# Refining a minibinder against craniofacial development protein 2-like

A phenylalanine projects from a helix of the target, craniofacial development protein 2-like from Mytilus, offering an aromatic surface beside a strand whose backbone is available for pairing. The starting design is a 63-residue minibinder that covers both features. All structures and binding effects described here are computed with a model, and none is measured.

Target sequence: MPKSLLRVGGWNFRTKYEVGKTAQIEKEMLNYNIDILGISECWWTGYGSVITTNGQKIVYSGRKDNIHREVVAIIMNKQASKALIEWKHIGERLITARFHSKYVKLTLIQSYAPTNEADIETKTDFYEKFRSVMEGVHTHDVALVNGDLNAKVGR

Starting binder: EEEEEDVSLSFSLLIFRKGGKPKIEVSPDFVNSPYYSSEQKEKLEKDLEEFVEFILELLEKRR

Predicted complex (target, then binder):
């Protein structure tokens, strides 16, 4: 019987990268038995994948202009990495990954939606890309959408 | 705009099909500030509800 349970979490960083953040994230995943962690507002630029010293796989999608504010990522432990079917960098606010599981496949969509105060182009671009992603999810997948909403109360 | 508070709502939406119809289970989690006002929470909850309705409309069109 294949082992198919995957524990998924979400984490929003609001600060710039500091030395040791990757190790801190790995420690938290072990402490909470999390196999897959979706991250928003992390520190990478561009898009890519990396394998950490301890064998975690990280895929990320961010801005090209070296601004570390609008970045999404998915961190996978070794078990989740072996289950990974595909991943896609959609933009600085959207990344997807698809995984094997026991009875169905799982599509994780890590999102960082713009605020209502964002300009119309930013909002339109995000929701058009999100629509495209959802239209592409395989019909029989279980989908999991992680994300964050931020609000400023200005008066 | 004279006052800003940093409020966020993390969420997970579990999306599956039951009887051919899309279903969404919502798990909101207010993080980053212990001092949310009722107004801040209502705004974020409303935004999340709108997002969920948007997703449901997309999934119902596929079916």
């Amino acid at each position: 019987m294949p082992k198919s349970l995957l524990r998924v979490g979400g984490w929003n960083f609001r600060t710039k990268y500091e030395v040791g953040k990757t190790a801190q994230i790995e420690k938290e995943m072990l402490n909470y038995n999390i196999d897959i962690l979706g991250i928003s507002e992390c520190w990478w630029t561009g898009y890519g994948s990396v394998i950490t010293t301890n064998g975690q796989k990280i895929v990320y999608s961010g801005r090209k202009d070296n601004i570390h504010r609008e970045v999404v990522a998915i961190i996978m432990n070794k078990q989740a990495s072996k289950a990974l079917i595909e991943w896609k960098h959609i933009g600085e606010r959207l990344i997807t990954a698809r995984f094997h599981s026991k009875y169905v496949k799982l599509t994780l969509i890590q999102s960082y939606a713009p605020t209502n105060e964002a300009d119309i182009e930013t909002k339109t671009d995000f929701y058009e890309k999100f629509r495209s992603v959802m239209e592409g999810v395989h019909t029989h997948d279980v989908a999991l959408v992680n994300g964050d909403l931020n609000a400023k109360v200005g008066r | 705009e004279e006052e800003e508070e940093d409020v966020s709502l993390s969420f997970s939406l579990l999306i599956f099909r039951k009887g051919g119809k899309p279903k969404i289970e919502v798990s909101p989690d207010f993080v980053n500030s212990p001092y949310y006002s009722s107004e801040q929470k209502e705004k974020l909850e409303k935004d999340l509800e709108e997002f969920v309705e948007f997703i449901l409309e997309l999934l119902e069109k596929r079916r």

The binder's first strand pairs with the target through backbone hydrogen bonds from Val7, Leu9, Phe11, Leu13 and Ile15. Along its helix, Phe51, Phe54, Ile55 and Leu58 cover the patch formed by target Tyr127, Phe130, Arg131 and Met134. Each step makes replacements in the parent, meaning the best binder so far, and is judged against it.

## Step 1: glutamate 2 to valine, phenylalanine 11 to tyrosine, serine 12 to glycine, glutamate 39 to aspartate

Predicted binding is reduced, and the variant cannot be placed reliably. In the parent's strand, Phe11 lies against target residues 146 to 149 and Ser12 hydrogen-bonds to target Asn146; the two glutamates make no steady contact. An added hydroxyl may be costly to bury, and glycine may loosen the strand.

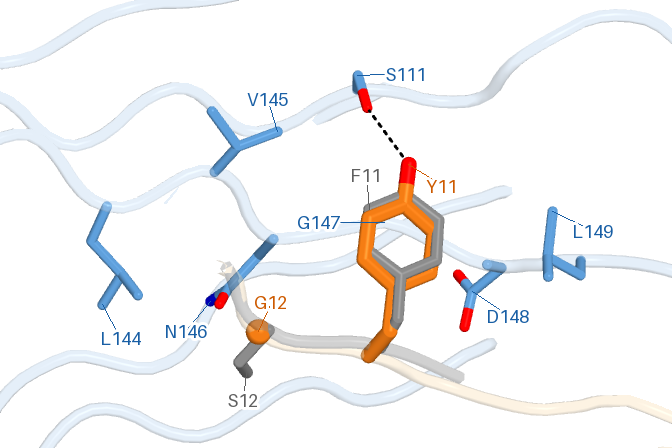
Phenylalanine 11 to tyrosine and serine 12 to glycine, with old side chains gray, new ones orange, and target residues including Asn146 and Gly147 blue. Dashes in these pictures mark polar contacts in a single prediction; only those that persist from model to model count as bonds in the text.

## Step 2: glutamate 1 to aspartate, leucine 9 to tyrosine, leucine 44 to lysine, phenylalanine 54 to tyrosine

The modelled interface deteriorates. The binder shifts, losing the backbone bonds from positions 7 and 9 to target Ala151 and Leu149. Lys44 only grazes the surface that leucine covered, and Tyr54 keeps target Phe130 but loses Tyr127 and Arg131. With both strand and helix disturbed, no single replacement can be blamed.

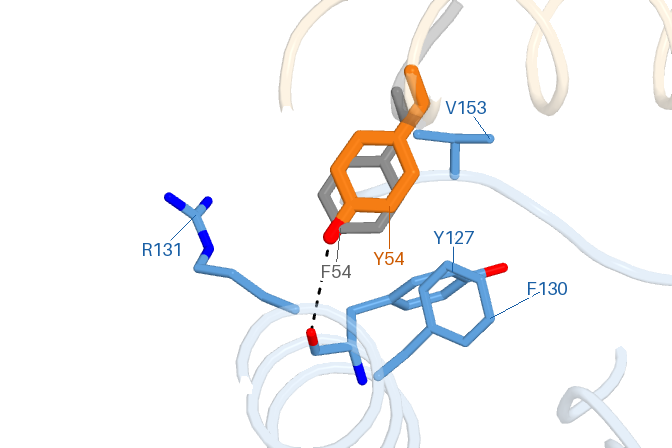
Phenylalanine 54 to tyrosine, with target Tyr127, Phe130 and Arg131.

## Step 3: glutamate 1 to glycine, serine 8 to glycine, leucine 9 to histidine, leucine 48 to alanine

This combination is computed to be unfavorable, and its placement is uncertain. Glycine removes the Ser8 hydroxyl that bonds to target Arg14, while histidine and alanine replace two leucines near target Leu149. A more flexible strand with less hydrophobic support is a plausible cause.

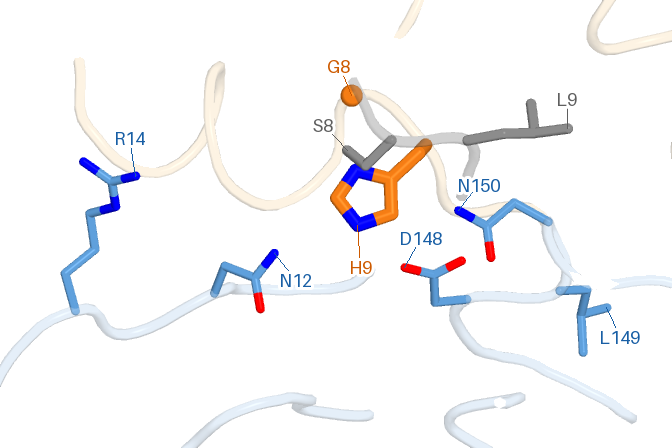
Leucine 9 to histidine and serine 8 to glycine, with target Arg14 and Leu149.

## Step 4: leucine 44 to phenylalanine, phenylalanine 54 to valine

The modelled interaction gets much weaker, and no dependable complex emerges. In the parent's helix, Leu44 rests on target residues 149 to 151 and Phe54 spans target Tyr127, Phe130 and Arg131. A ring may crowd the first site, while valine may underfill the second.

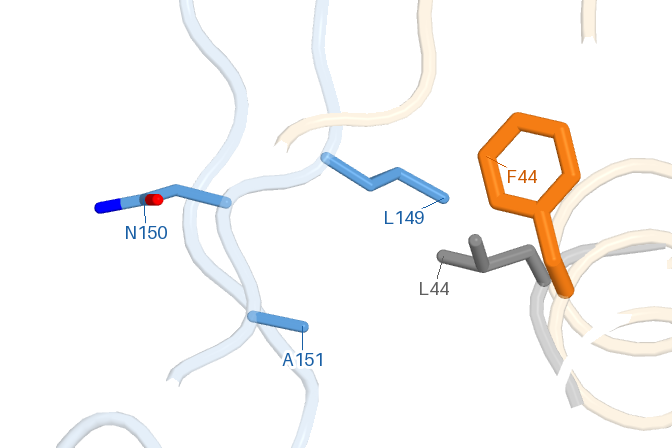
Leucine 44 to phenylalanine, with target Leu149, Asn150 and Ala151.

## Step 5: aspartate 29 to tyrosine, arginine 62 to lysine

Predicted binding is improved. Lys62 keeps arginine's contact with target Glu135 and adds hydrogen bonds to the backbone of target Met134, Glu135 and Val137. The target helix ends here, and its free carbonyls probably suit lysine's positive charge. Tyr29, in the second strand, brushes target Gly10, and Leu48 settles against target Leu149, so the credit may be shared. Both replacements carry forward.

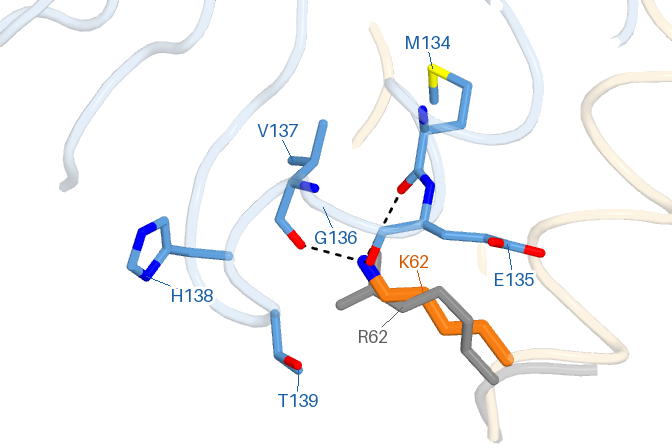
Arginine 62 to lysine, with target Met134, Glu135 and Val137.

## Step 6: serine 10 to leucine, leucine 13 to tyrosine, isoleucine 15 to valine, arginine 17 to tyrosine

These strand replacements are predicted to diminish binding sharply. Leucine cannot reproduce the Ser10 hydrogen bond to target Asp148, and the other three alter side chains that rest on target Val145, Ala143 and Thr139. Without a trustworthy structure, their effects remain unresolved.

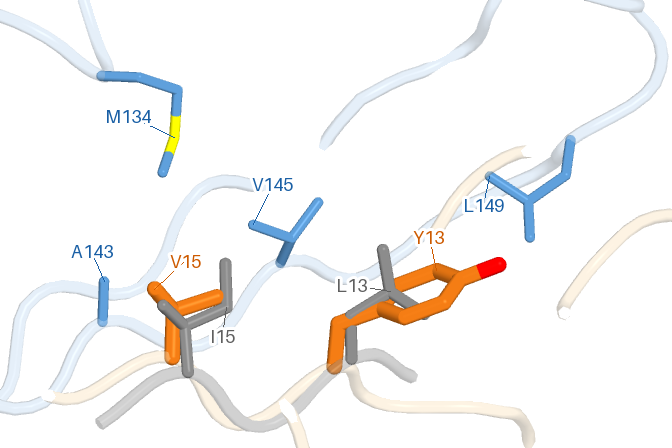
Isoleucine 15 to valine and leucine 13 to tyrosine, with target Ala143 and Val145.

## Step 7: phenylalanine 11 to tyrosine, isoleucine 15 to threonine

Predicted binding is greatly reduced, and the binder finds no definite position. Both replacements put hydroxyls where the parent's strand makes nonpolar contacts, around target Gly147 and Ala143. Burying such groups without hydrogen-bond partners could explain the loss.

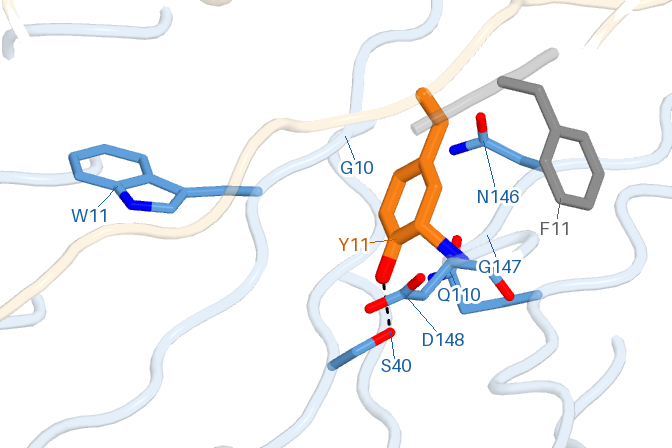
Phenylalanine 11 to tyrosine, with target Asn146, Gly147 and Asp148.

## Step 8: phenylalanine 11 to tryptophan, leucine 48 to methionine

The pair is computed to be strongly unfavorable, with no reliable arrangement of the chains. Phe11 and Leu48 both meet target Leu149 in the parent. Tryptophan may be too bulky there, and flexible methionine may fit less snugly than leucine.

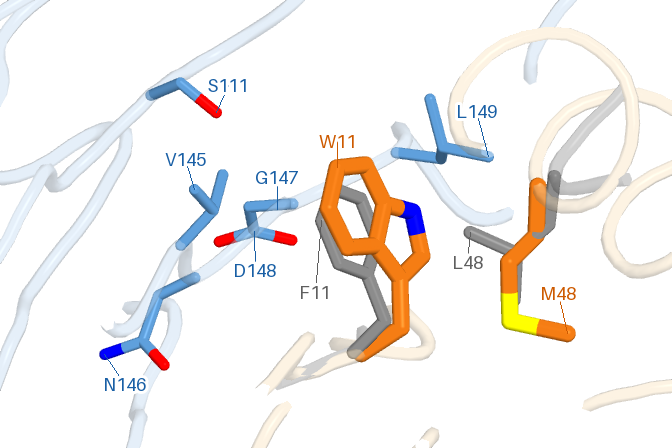
Phenylalanine 11 to tryptophan and leucine 48 to methionine, with target Gly147 and Leu149.

## Step 9: glutamate 3 to asparagine, aspartate 6 to serine

Predicted binding is essentially unchanged. Loop position 3 has no steady partner in either form, and Ser6, like aspartate, only skims target Arg14 and Ala151. Little contact is gained or lost, and the parent stays.

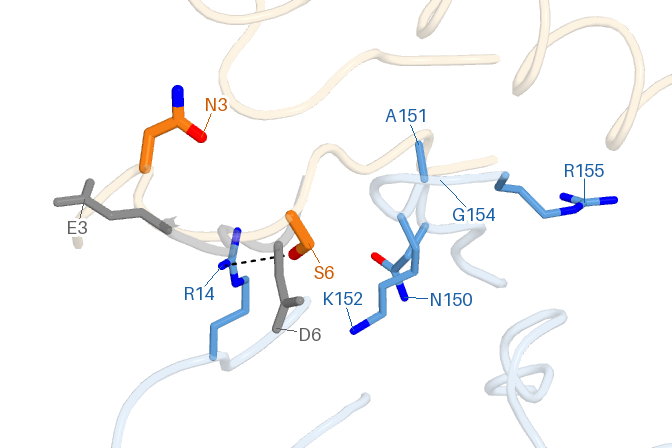
Aspartate 6 to serine and glutamate 3 to asparagine, with target Arg14, Ala151 and Lys152.

## Step 10: glutamate 4 to glycine, glutamate 5 to aspartate, leucine 9 to phenylalanine, leucine 48 to phenylalanine

The modelled interface deteriorates severely, leaving its geometry uncertain. The parent's Leu9 and Leu48 both adjoin target Leu149, where two new rings may compete for space. Shortening Glu5 could also disturb the loop's contact with target Val153.

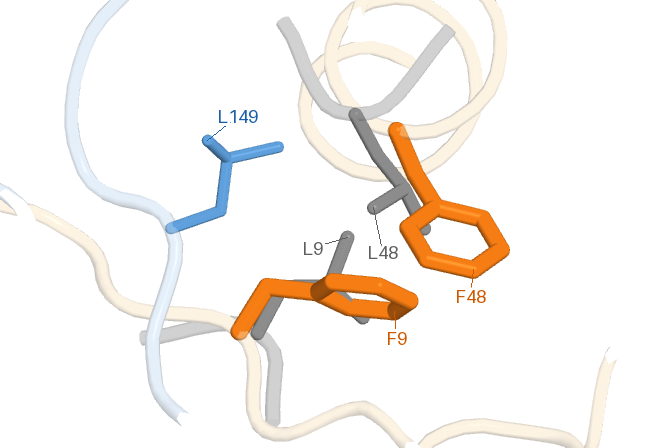
Leucine 9 to phenylalanine and leucine 48 to phenylalanine, with target Leu149.

## Step 11: glutamate 3 to serine, aspartate 6 to glutamine, valine 7 to tyrosine, leucine 13 to tryptophan

Here the modelled interaction gets far weaker, and no convincing complex forms. In the parent, Val7 and Leu13 meet target Ala151 and Val145 through both backbone and side chain. Large aromatics might obstruct this close pairing, although neither is tested alone.

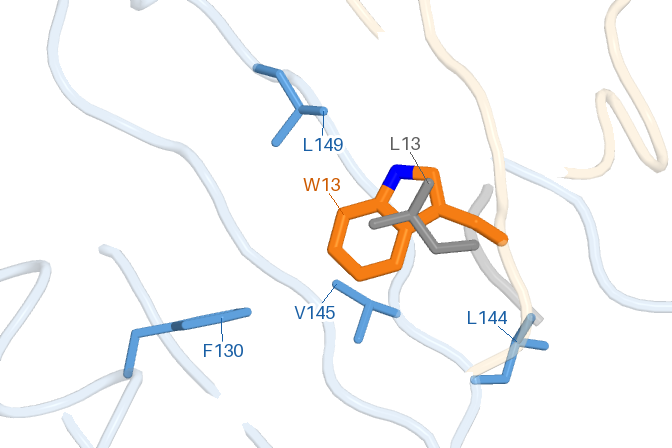
Leucine 13 to tryptophan, with target Phe130 and Val145.

## Step 12: aspartate 6 to glutamate, leucine 58 to isoleucine

Together these are predicted to boost binding. Where aspartate made only glancing contact, Glu6 forms a salt bridge with target Arg14 and lies against target Lys152, presumably because its extra methylene extends its reach. Ile58 retains target Arg131 and Met134, and Phe54 regains contact with that arginine. Either replacement may contribute, and both enter the parent.

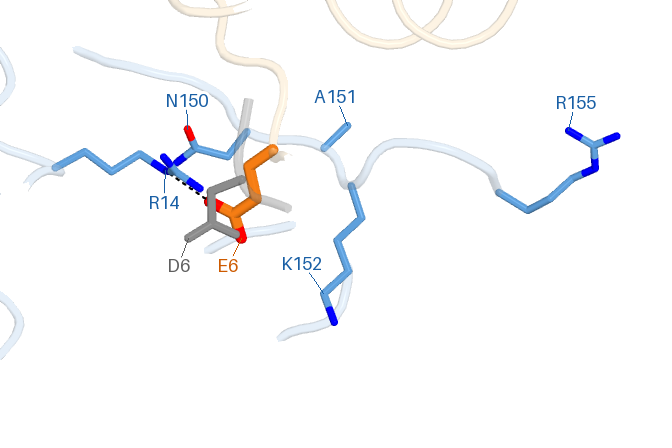
Aspartate 6 to glutamate, with target Arg14 and Lys152.

## Step 13: glutamate 5 to arginine, glutamate 25 to lysine

The two charge reversals leave predicted binding about the same. Arg5 keeps the bond to target Val153, which uses only backbone atoms, and position 25 in the second strand still has no steady target contact. Neither is retained.

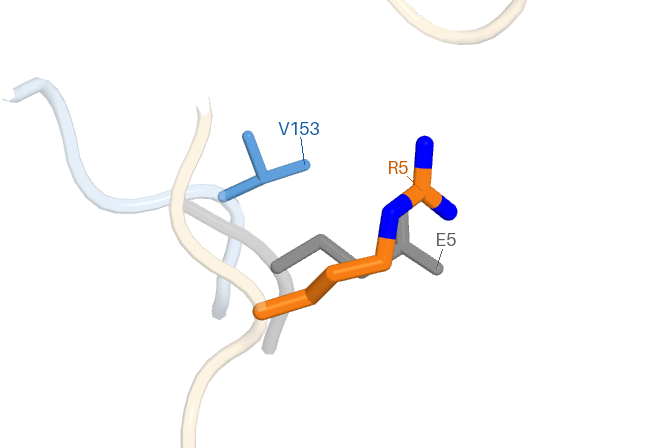
Glutamate 5 to arginine, with target Val153.

## Step 14: glutamate 1 to aspartate, proline 28 to tyrosine, tyrosine 36 to leucine, isoleucine 55 to threonine

The modelled interface improves, and this variant becomes the parent. Thr55 sits against target Phe130 as isoleucine did, while the other three positions make no steady contact. Glu6 and Leu44 actually lose packing with target Lys152 and Asn150, respectively. The contacts do not explain the gain.

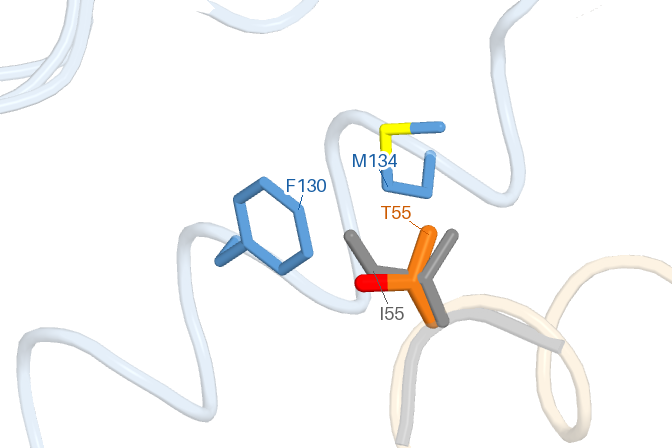
Isoleucine 55 to threonine, with target Phe130 and Met134.

## Step 15: tyrosine 35 to leucine, isoleucine 58 to serine

Predicted binding is reduced. Loop position 35 still grazes target Val153, and Ser58 still meets target Arg131 and Met134. Thr55 and Leu59 close onto that methionine, but Lys62 loses its bonds to the backbone of target Met134 and Glu135. Small, polar serine may support this end of the helix less well.

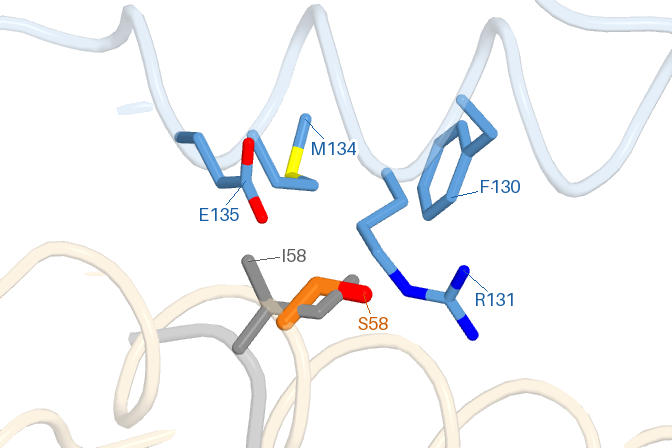
Isoleucine 58 to serine, with target Arg131, Met134 and Glu135.

## Step 16: leucine 9 to glutamine, glutamine 40 to tyrosine

The modelled interaction gets weaker. Gln9 preserves the backbone bond to target Leu149, and helix position 40 trades light contact with target Lys152 and Val153 for packing against Ala151. However, Glu5 loses its backbone bond to target Val153. That loss, or the added polarity at position 9, may be responsible.

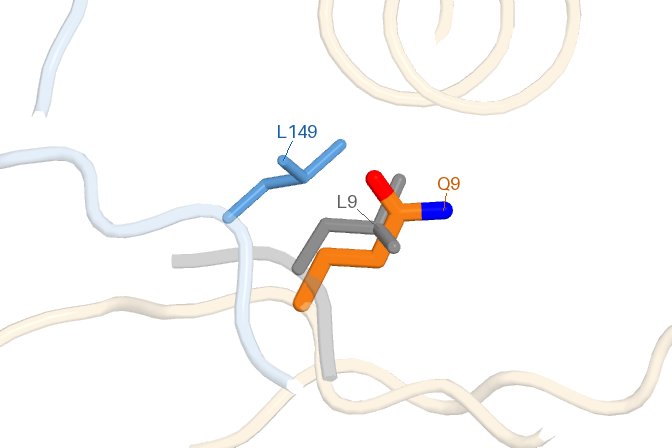
Leucine 9 to glutamine, with target Leu149.

## Step 17: valine 7 to alanine, arginine 17 to lysine

The computed effect is roughly neutral, so the parent stays. Ala7 keeps its backbone bond but gives up packing with target Ala151 and Val153, and Lys17 scarcely reaches target Thr139. Glu5 trades its backbone bond for a salt bridge to target Arg14, which releases binder Ser8. The new bridge may offset the losses.

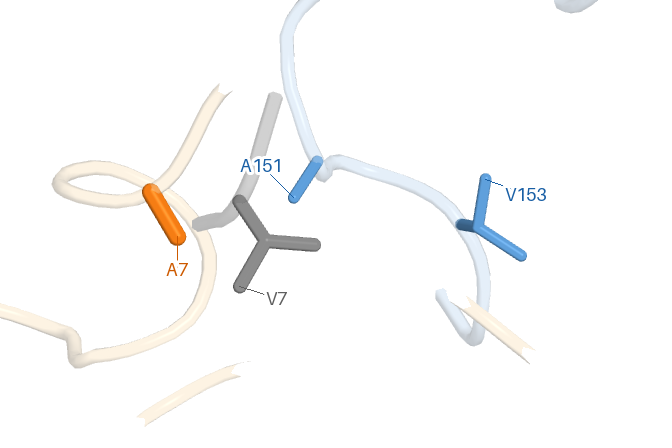
Valine 7 to alanine, with target Ala151 and Val153.

## Step 18: leucine 44 to aspartate, aspartate 47 to glutamate

Predicted binding is practically unchanged, and the pair is not kept. Asp44 largely withdraws from target Leu149, but the longer Glu47 reaches it while preserving the hydrogen bond to target Asn116, perhaps compensating. The backbone bond with target Ala151 passes from Val7 to Glu6.

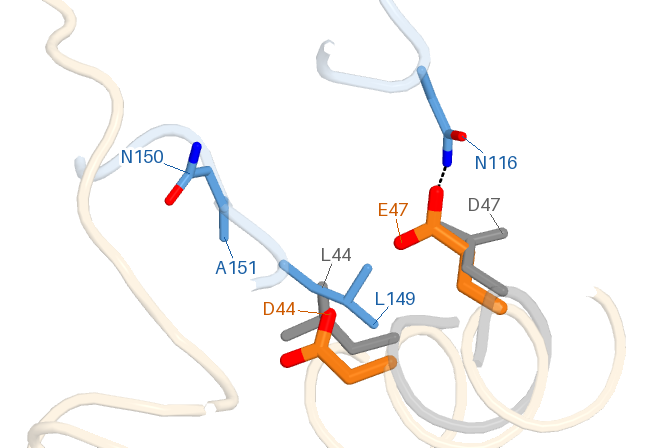
Aspartate 47 to glutamate and leucine 44 to aspartate, with target Asn116 and Leu149.

## Step 19: serine 8 to leucine, leucine 13 to tyrosine, isoleucine 15 to valine, lysine 62 to isoleucine

This set is predicted to diminish binding greatly. Tyr13 and Val15 maintain their strand pairing, but Leu8 loses the hydrogen bond to target Arg14 while gaining a backbone bond to target Leu149. Ile62 still touches target Glu135 but cannot donate lysine's hydrogen bonds. Losing polar anchors at both ends is a likely cause.

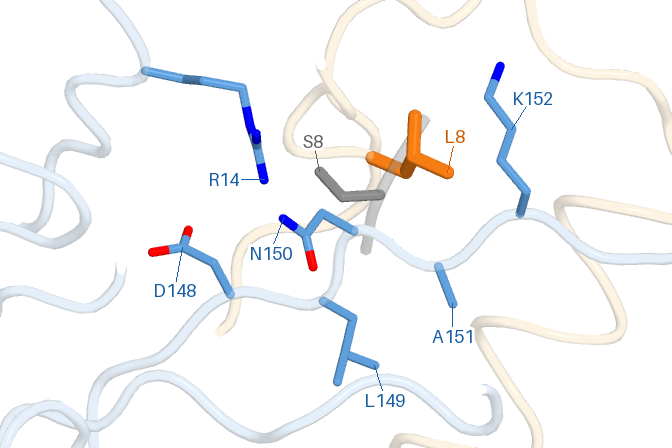
Serine 8 to leucine, with target Arg14, Leu149 and Asn150.

## The resulting design

The best design comes from step 14 and includes the replacements from steps 5 and 12. Its predicted binding is greatly improved over the start, and its interface is modelled with confidence.

Final binder: DEEEEEVSLSFSLLIFRKGGKPKIEVSYYFVNSPYLSSEQKEKLEKDLEEFVEFTLEILEKKR

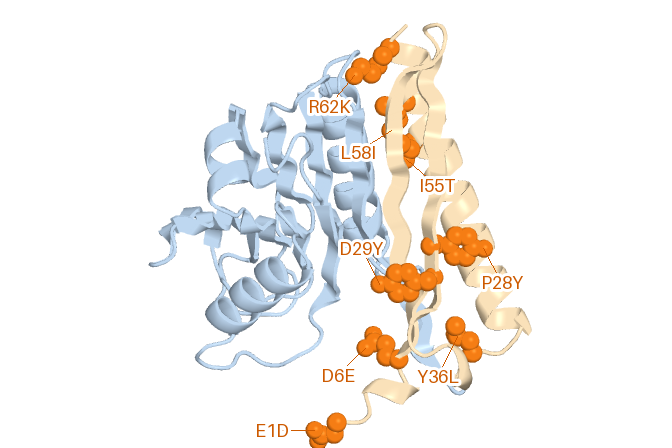
The final complex, with the target pale blue, the binder pale orange, and side chains that differ from the start as orange spheres.

## What this target wants from a binder

The predictions favor a strand whose positions 7, 9, 11, 13 and 15 pair with target Ala151, Leu149, Gly147, Val145 and Ala143. It carries phenylalanine at 11, aliphatic side chains at the other four, and serines at 8, 10 and 12 for target Arg14, Asp148 and Asn146. Glutamate at 6 can also reach target Arg14.

On the binder's helix, they favor leucine at 48 against target Leu149, phenylalanines at 51 and 54 against target Tyr127 and Phe130, and a branched hydrophobic residue at 58 beside target Met134. An acidic residue at 47 bonds to target Asn116, and lysine at 62 caps the target helix.

Variants with larger rings in the pairing strand, polar residues at 9, 15 or 58, or glycine or leucine in place of the strand serines all fare worse in the model. Because every step combines replacements, these are patterns to avoid, with each residue's share still uncertain.